# Side-chain swaps in a minibinder designed against DNA polymerase III subunit chi

The target was DNA polymerase III subunit chi from Pseudomonadota.

Target sequence: MTDISFYQVMNATPASVDATLPALLNKALKSGKNVVVKCPSVERMERLDEALWTFKEDSFLPHGTQADKLAEKQPIYLTTEDENPNGAEILVVISGATSADFSSYERVMDMFEASDIQKQNARKRWKDLKSKGYPLAYFAHKDGKWSKEA

Starting binder sequence: MSLKEIKELAKKGKGNPEILEALRKKLKEIAKGFSHASFSQYMFSVLSAAALTEEERQVIKDILKEDFPDVYEKVMKELNQ

This is the structural model for those sequences.
């Protein structure tokens, strides 16, 4: 049974996702899980890719994209497509990306910036998934903490 | 250190001993911040990155072979599978 959690980051820009997501990815890797991160566009994926290279000096997040050699051997795989080449148990979708294949994952994390458009579109995704019977949780980043909102 | 910075040092370091030494020093600094396994994973990712040319990869491989031979062996085994 796939668990789906929504994560609203603090600020309205995509940079807020890039600043927040690495800590969640690091936690997933420490639990021994692989991750696919689905991005809404190639440009957005390239921005996240760059951010993951510069995440804390002592906390590297190994990752790859389709363009890289042997990306299927990486624990974090970034993509714009519905694919799971690294055998990930966890799917992260960012900044309004969607997936046709949530049910093949153990866990889905939907992370988005707090712009009006992103929040509005996230509410639509939430309602759709809830109507399909998925177990949902919603977290907002407030005052440096994750707070469960639903 | 970003991948772009490593790439630039590898590119400019070909035929330039001072720049090659700067790259060696930087990789040693990065290695001190990681476990052996984490550094191996980092170098696998660097050498797998599409942003690097084969010439730039070879510069980095040569440094690994000389300064981090255990890491070199592990990473080359993974790259060749």
């Amino acid at each position: 049974m796939t668990d789906i959690s929504f994560y609203q980051v603090m600020n309205a820009t995509p940079a807020s996702v890039d600043a927040t997501l690495p800590a969640l990815l690091n936690k997933a890797l420490k639990s021994g899980k692989n991750v696919v991160v689905k991005c809404p566009s190639v440009e957005r994926m390239e921005r996240l890719d760059e951010a993951l290279w510069t995440f804390k000096e002592d906390s590297f997040l190994p990752h790859g994209t389709q363009a890289d050699k042997l990306a299927e051997k990486q624990p974090i795989y970034l993509t714009t497509e519905d694919e799971n080449p690294n055998g990930a148990e966890i799917l992260v979708v960012i900044s309004g990306a969607t997936s046709a294949d949530f049910s093949s994952y153990e866990r889905v994390m939907d992370m988005f910036e707090a712009s009006d458009i992103q929040k509005q579109n996230a509410r639509k995704r939430w309602k759709d998934l809830k109507s399909k019977g998925y177990p949902l949780a919603y977290f907002a980043h407030k005052d440096g903490k994750w707070s469960k909102e639903a | 250190m970003s991948l772009k910075e490593i790439k630039e040092l590898a590119k400019k370091g070909k035929g330039n001993p001072e720049i090659l030494e700067a790259l060696r020093k930087k990789l040693k600094e990065i290695a001190k911040g990681f476990s052996h396994a984490s550094f191996s994973q980092y170098m696998f990712s660097v050498l797998s990155a599409a942003a690097l040319t084969e010439e730039e990869r070879q510069v980095i491989k040569d440094i690994l072979k000389e300064d981090f031979p255990d890491v070199y062996e592990k990473v080359m085994k993974e790259l060749n599978q």

The structures described here, and every effect on binding, came from computation rather than experiment.

## Binder contacts around target K69

The first variant, S48T, was predicted to be strongly beneficial. Binder S48, in helix 3, had rested against target K69 and formed a backbone-to-backbone hydrogen bond with it. Threonine preserved both interactions and also reached target L70, probably because its extra methyl group offered the leucine a nonpolar surface. This variant became the parent sequence, the design on which further swaps were made and against which they were compared.

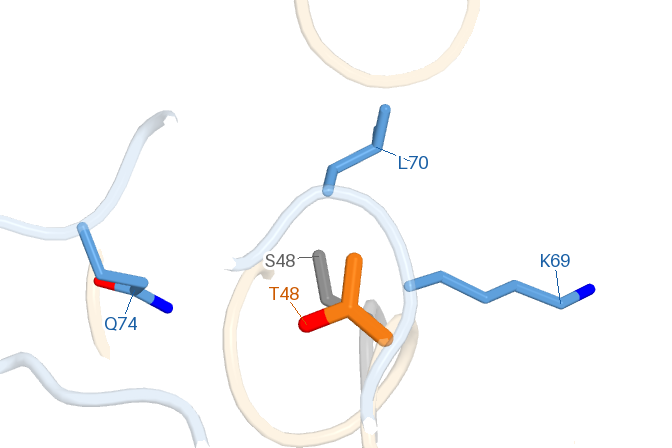
Binder swap S48T beside target K69, L70 and Q74, with the old side chain in gray, the new one in orange and target residues in blue. Throughout, dashed lines are the polar contacts of just the one model drawn; the description keeps to bonds found in a majority of the models.

With A50P, predicted affinity fell sharply, and the swap was dropped. Binder A50, in the loop after helix 3, had touched target A67 and hydrogen-bonded to D68 through its backbone. The proline variant could not be placed reliably on the target. Proline is larger than alanine, restricts the backbone and lacks an amide hydrogen, any of which might have disturbed this close approach.

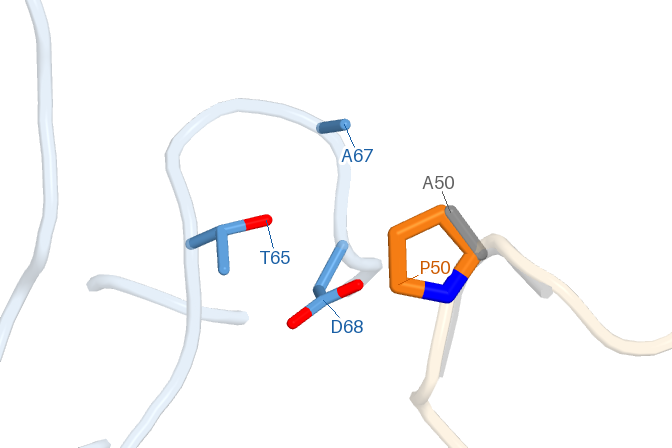
A50P laid onto the earlier design's pose, with target T65, A67 and D68.

E54T was expected to hurt binding and was not kept. Binder E54, in helix 4, had formed a salt bridge with target K69, whereas threonine made no lasting contact. Nearby binder R57 also stopped packing against K69. The cost may have come from removing a negative charge near two positive side chains.

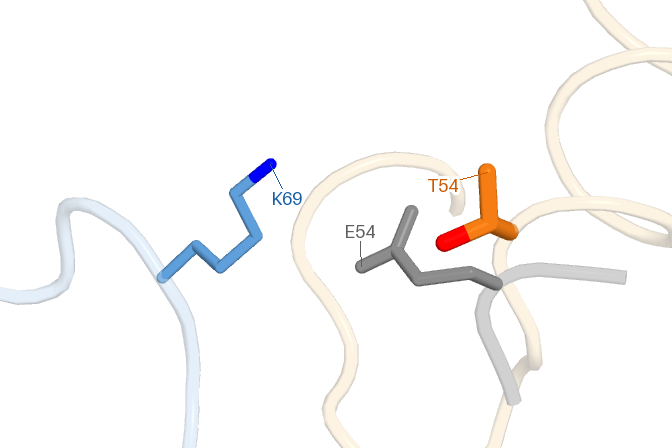
E54T shown with target K69.

## The aromatic face of helix 3 and its surroundings

For Q41W/Q81G, predicted affinity rose, and both swaps entered the parent sequence. In helix 3, binder Q41 had touched target P62, and tryptophan extended this contact to P75. Binder position 81, at the C terminus, only grazed target K73 with either residue. Elsewhere, binder F34 gained contact with target E57, and binder E78 formed a salt bridge with target K73. Aromatic rings pack well against prolines, making W41 a plausible source of the gain, although neither swap was tested alone.

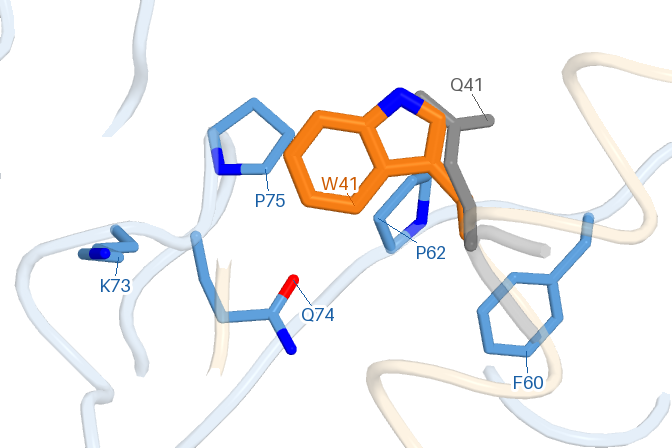
Q41W among target F60, P62, K73, Q74 and P75.

W41T/F44L was predicted to be severely deleterious and was discarded. In the parent sequence, binder W41 covered target P62 and P75, while binder F44, one helical turn away, lay against target L70, K73 and Q74. The variant had no dependable bound model. Shrinking both aromatic side chains presumably removed too much packing surface, but their separate effects were unknown.

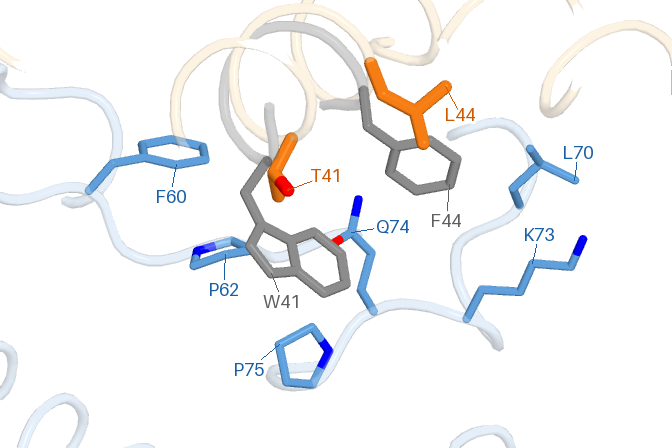
W41T/F44L with target F60, P62, L70, K73, Q74 and P75.

Y42L/F44N lowered predicted affinity steeply, leaving the parent sequence unchanged. Binder Y42, also in helix 3, had contacted target W53 and F60. Leucine kept F60 but exchanged W53 for F55, and the small, polar N44 only brushed target Q74. Binder M1 and F34 also picked up contacts with target F55, including a backbone hydrogen bond from M1, while F34 lost target S59. The new interactions apparently could not replace the packing of the two rings.

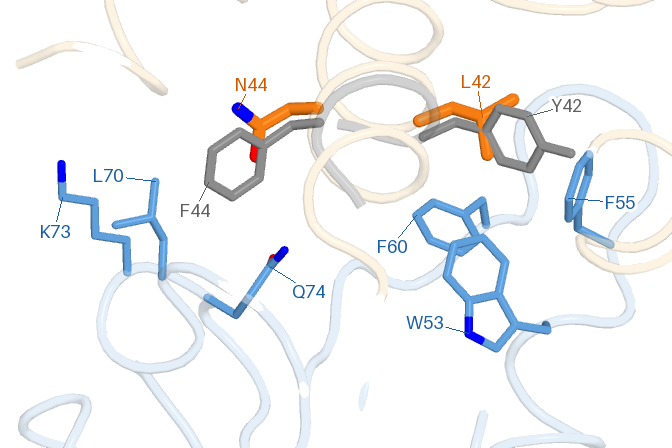
Y42L/F44N with target W53, F55, F60, L70, K73 and Q74.

E54D/E78V was predicted to be neutral and was not adopted. The shorter aspartate at binder position 54 lost the salt bridge to target K69. In helix 5, binder V78 leaned against target K73 without the salt bridge or backbone hydrogen bond that E78 had made. Neither salt bridge therefore appeared indispensable. Unlike threonine, aspartate retained the negative charge at position 54, which might explain the milder result, though V78 could also have offset a loss.

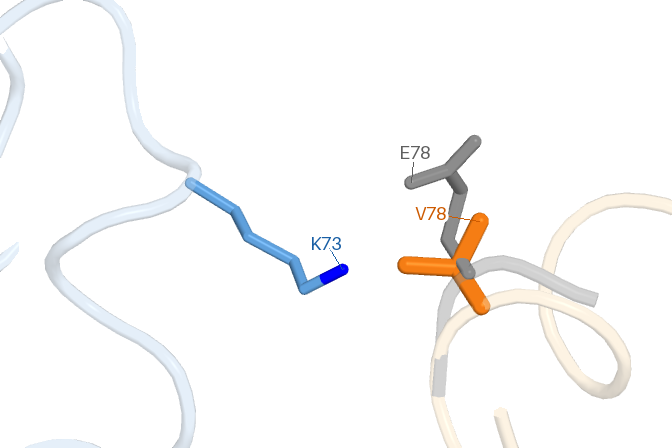
E78V beside target K73.

W41H/F44W was expected to hurt considerably, and neither swap was retained. Binder H41 kept target P62 and hydrogen-bonded to Q74, but lost P75. Binder W44 stayed against target K73 and Q74 while losing L70. Binder R57 also ceased packing against target K69, and binder E78 lost its backbone hydrogen bond to target K73. Both positions remained aromatic, which suggested that ring size and shape mattered at one or both.

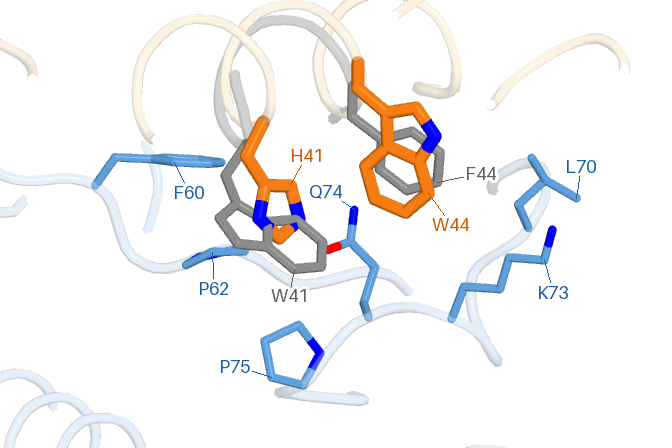
W41H/F44W with target F60, P62, L70, K73, Q74 and P75.

S45P/E54H brought a large fall in predicted affinity and was set aside. Binder S45 had sat against target W53 and F60 and hydrogen-bonded to Q74, while binder E54 had paired with target K69. The variant's position on the target was uncertain. A proline within helix 3 could have distorted the main binding helix, although histidine also removed the negative charge at position 54.

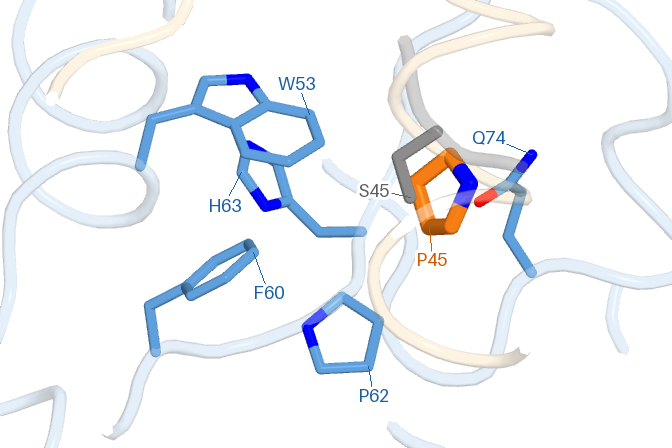
S45P with target W53, F60, P62, H63 and Q74.

S45A/A50P, also predicted to be highly deleterious, was not carried forward. No trustworthy complex emerged. Alanine lacks the hydroxyl of binder S45, a likely partner for target Q74, and proline again altered the binder loop beside target A67 and D68. Because A50P had produced a similar result alone, this variant said little about S45A.

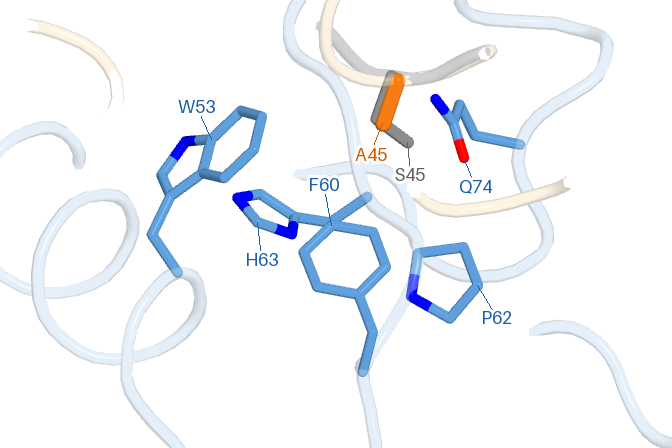
S45A laid onto the earlier design's pose, with target W53, F60, P62, H63 and Q74.

L47I reduced predicted affinity and was rejected. Neither residue at this helix 3 position made persistent contact with the target. However, binder T48 lost target L70 and binder F34 lost target E57, while binder W41 gained target Q74. The effect was probably indirect, since isoleucine branches close to the backbone and may have shifted how the helix sat.

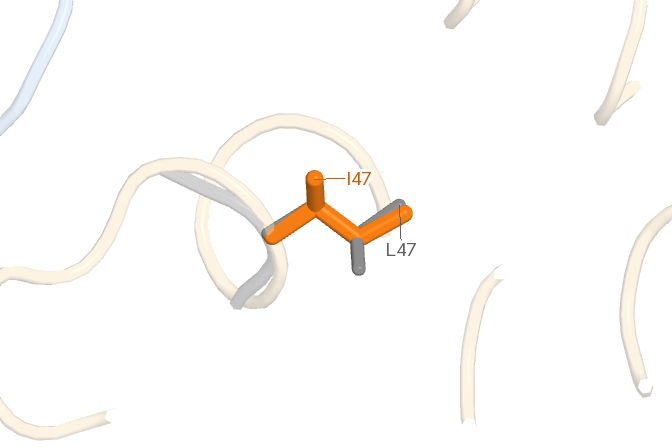
Binder swap L47I, with no target residue near enough to be drawn.

For S38A/F44W, predicted affinity dropped markedly, so the parent sequence stood. Binder S38, in helix 3, had made only glancing contact with target F60, and alanine made none consistently. Binder W44 touched target L70, K73 and Q74, as phenylalanine had, but binder E78 lost its salt bridge to K73. These modest changes did not explain the size of the drop. Both variants containing F44W fared much worse, hinting that tryptophan was too bulky there, although it was never tested alone.

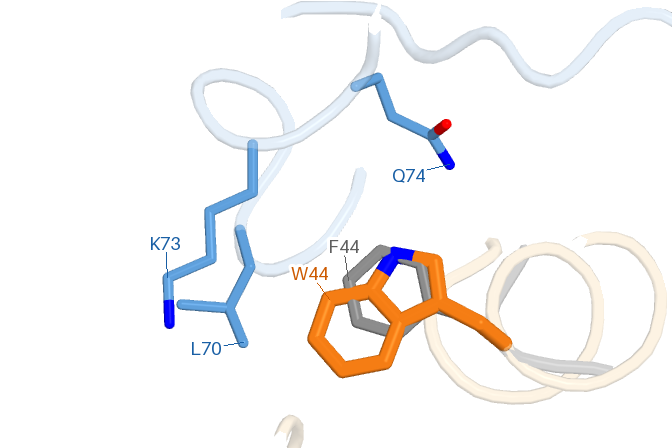
F44W beside target L70, K73 and Q74.

## Loops and edges of the interface

F34L/R57K was expected to help, and both swaps joined the parent sequence. Binder F34, in the loop before helix 3, had lain along target E57, D58, S59 and F60, and leucine kept all but E57. In helix 4, binder R57 had pressed its positive charge close to target K69, whereas lysine had no sustained target contact. Binder W41 additionally reached target F60 and Q74. Reduced charge repulsion and better seating of W41 were both plausible explanations, and the benefit could not be assigned to either swap.

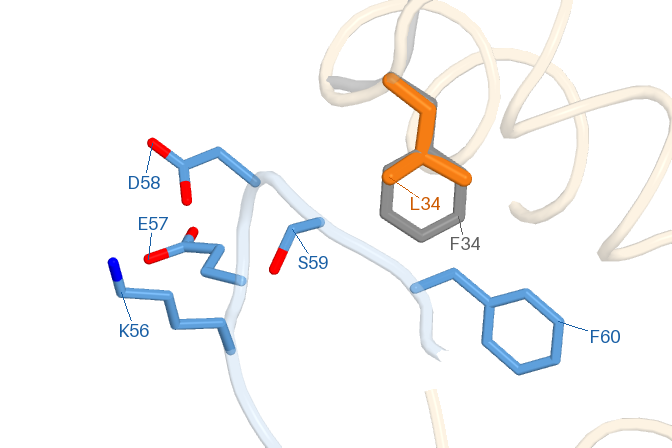
F34L alongside target K56, E57, D58, S59 and F60.

With A49L/L79I, predicted affinity fell a long way, and the pair was abandoned. Binder A49, just after helix 3, had lightly touched target D68, and binder L79, in helix 5, had skimmed target L70. The variant yielded no convincing binding arrangement. Leucine may have crowded the loop, or isoleucine may have disturbed helix 5, but the sparse original contacts did not distinguish these possibilities.

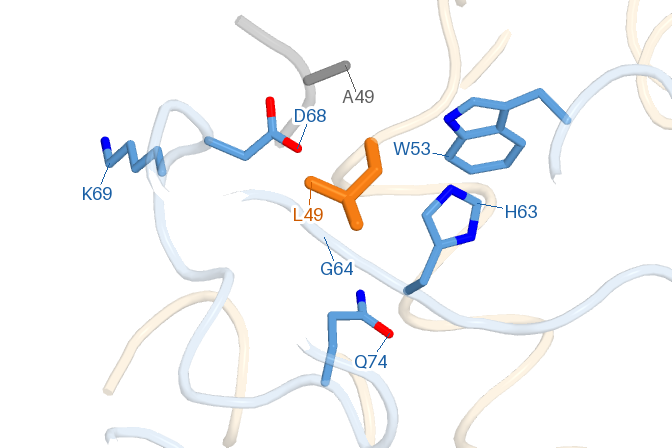
A49L with target W53, H63, G64, D68, K69 and Q74.

G33H left predicted affinity essentially unchanged and was not taken up. Binder G33, at the end of helix 2, had been in marginal contact with target E57 and D58. Histidine settled against E57, but packing against this flexible, charged side chain seemed to add little.

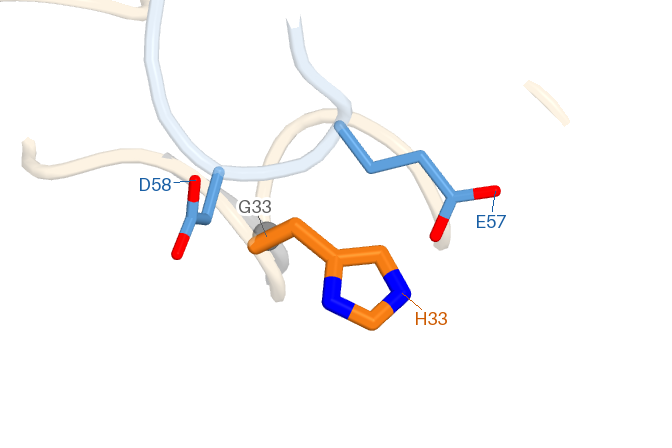
G33H beside target E57 and D58.

A50L was predicted to be strongly deleterious, and alanine was retained. Leucine kept both the contact with target A67 and the backbone hydrogen bond to target D68, so the contacts did not account for the loss. Together with A50P, the result suggested that this binder loop position tolerated little beyond a small side chain.

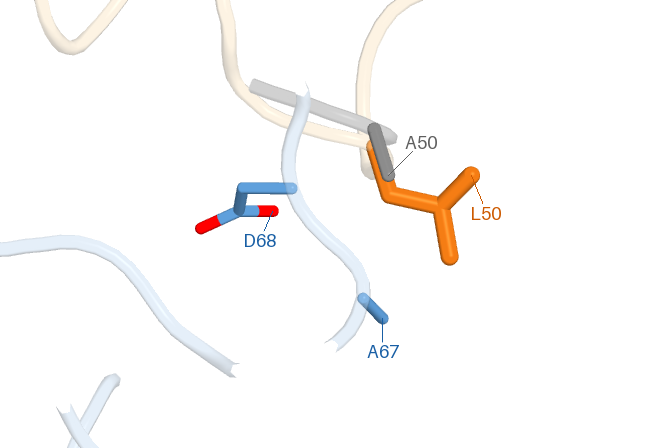
A50L beside target A67 and D68.

M1H was predicted to be neutral, and methionine stayed. At the binder's N terminus, M1 had touched target E57. Histidine maintained that contact and added a backbone-to-backbone hydrogen bond with target W53. A bond at a potentially mobile chain end may have offered little net stabilization.

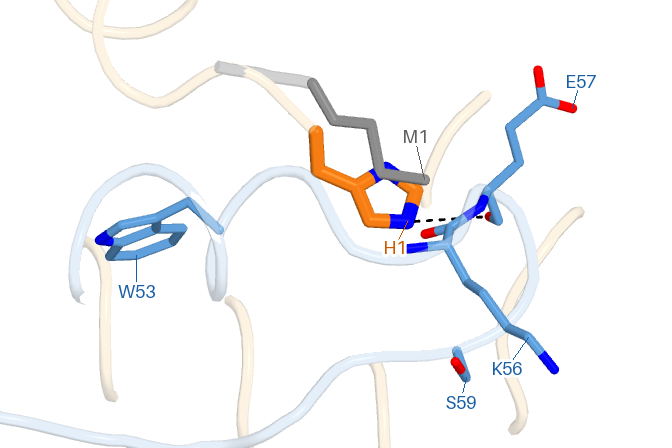
M1H with target W53, K56, E57 and S59.

## The final design and the target's preferences

The best design combined F34L/Q41W/S48T/R57K/Q81G. Its predicted affinity was far higher than that of the starting binder, and its interface was modelled with confidence.

Final binder sequence: MSLKEIKELAKKGKGNPEILEALRKKLKEIAKGLSHASFSWYMFSVLTAAALTEEEKQVIKDILKEDFPDVYEKVMKELNG

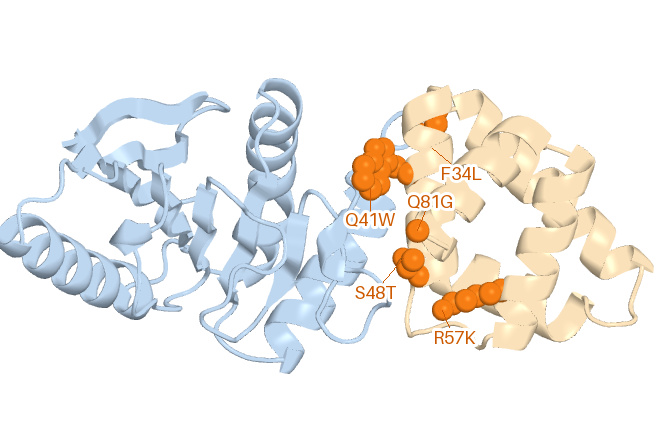
The whole final complex, with the target in pale blue, the binder in pale orange and side chains that differ from the start as orange spheres.

Binder helix 3 carried most of the modelled interface. The predictions favored a large aromatic residue at binder position 41 over target F60, P62, Q74 and P75, tyrosine at 42 against target W53 and F60, and phenylalanine at 44 against target L70, K73 and Q74, although these preferences all rested on paired swaps. Binder S45 supplied a hydrogen bond to target Q74, and binder L3 and V46, never varied, added nonpolar contact with target W53. The clearest single gain came from threonine at 48, which combined a backbone hydrogen bond to target K69 with packing against L70.

Around this core, the predictions favored a small residue such as alanine at binder position 50, leucine at 47 and probably an acidic residue at 54. Leucine at 34, along the target's D58–F60 loop, was favored together with lysine in place of arginine at 57. They argued against proline or leucine at 50 and, less directly, against proline within helix 3, smaller side chains at 41 and 42, and resizing F44 in either direction. Extra contacts at binder positions 1 and 33 brought no predicted benefit.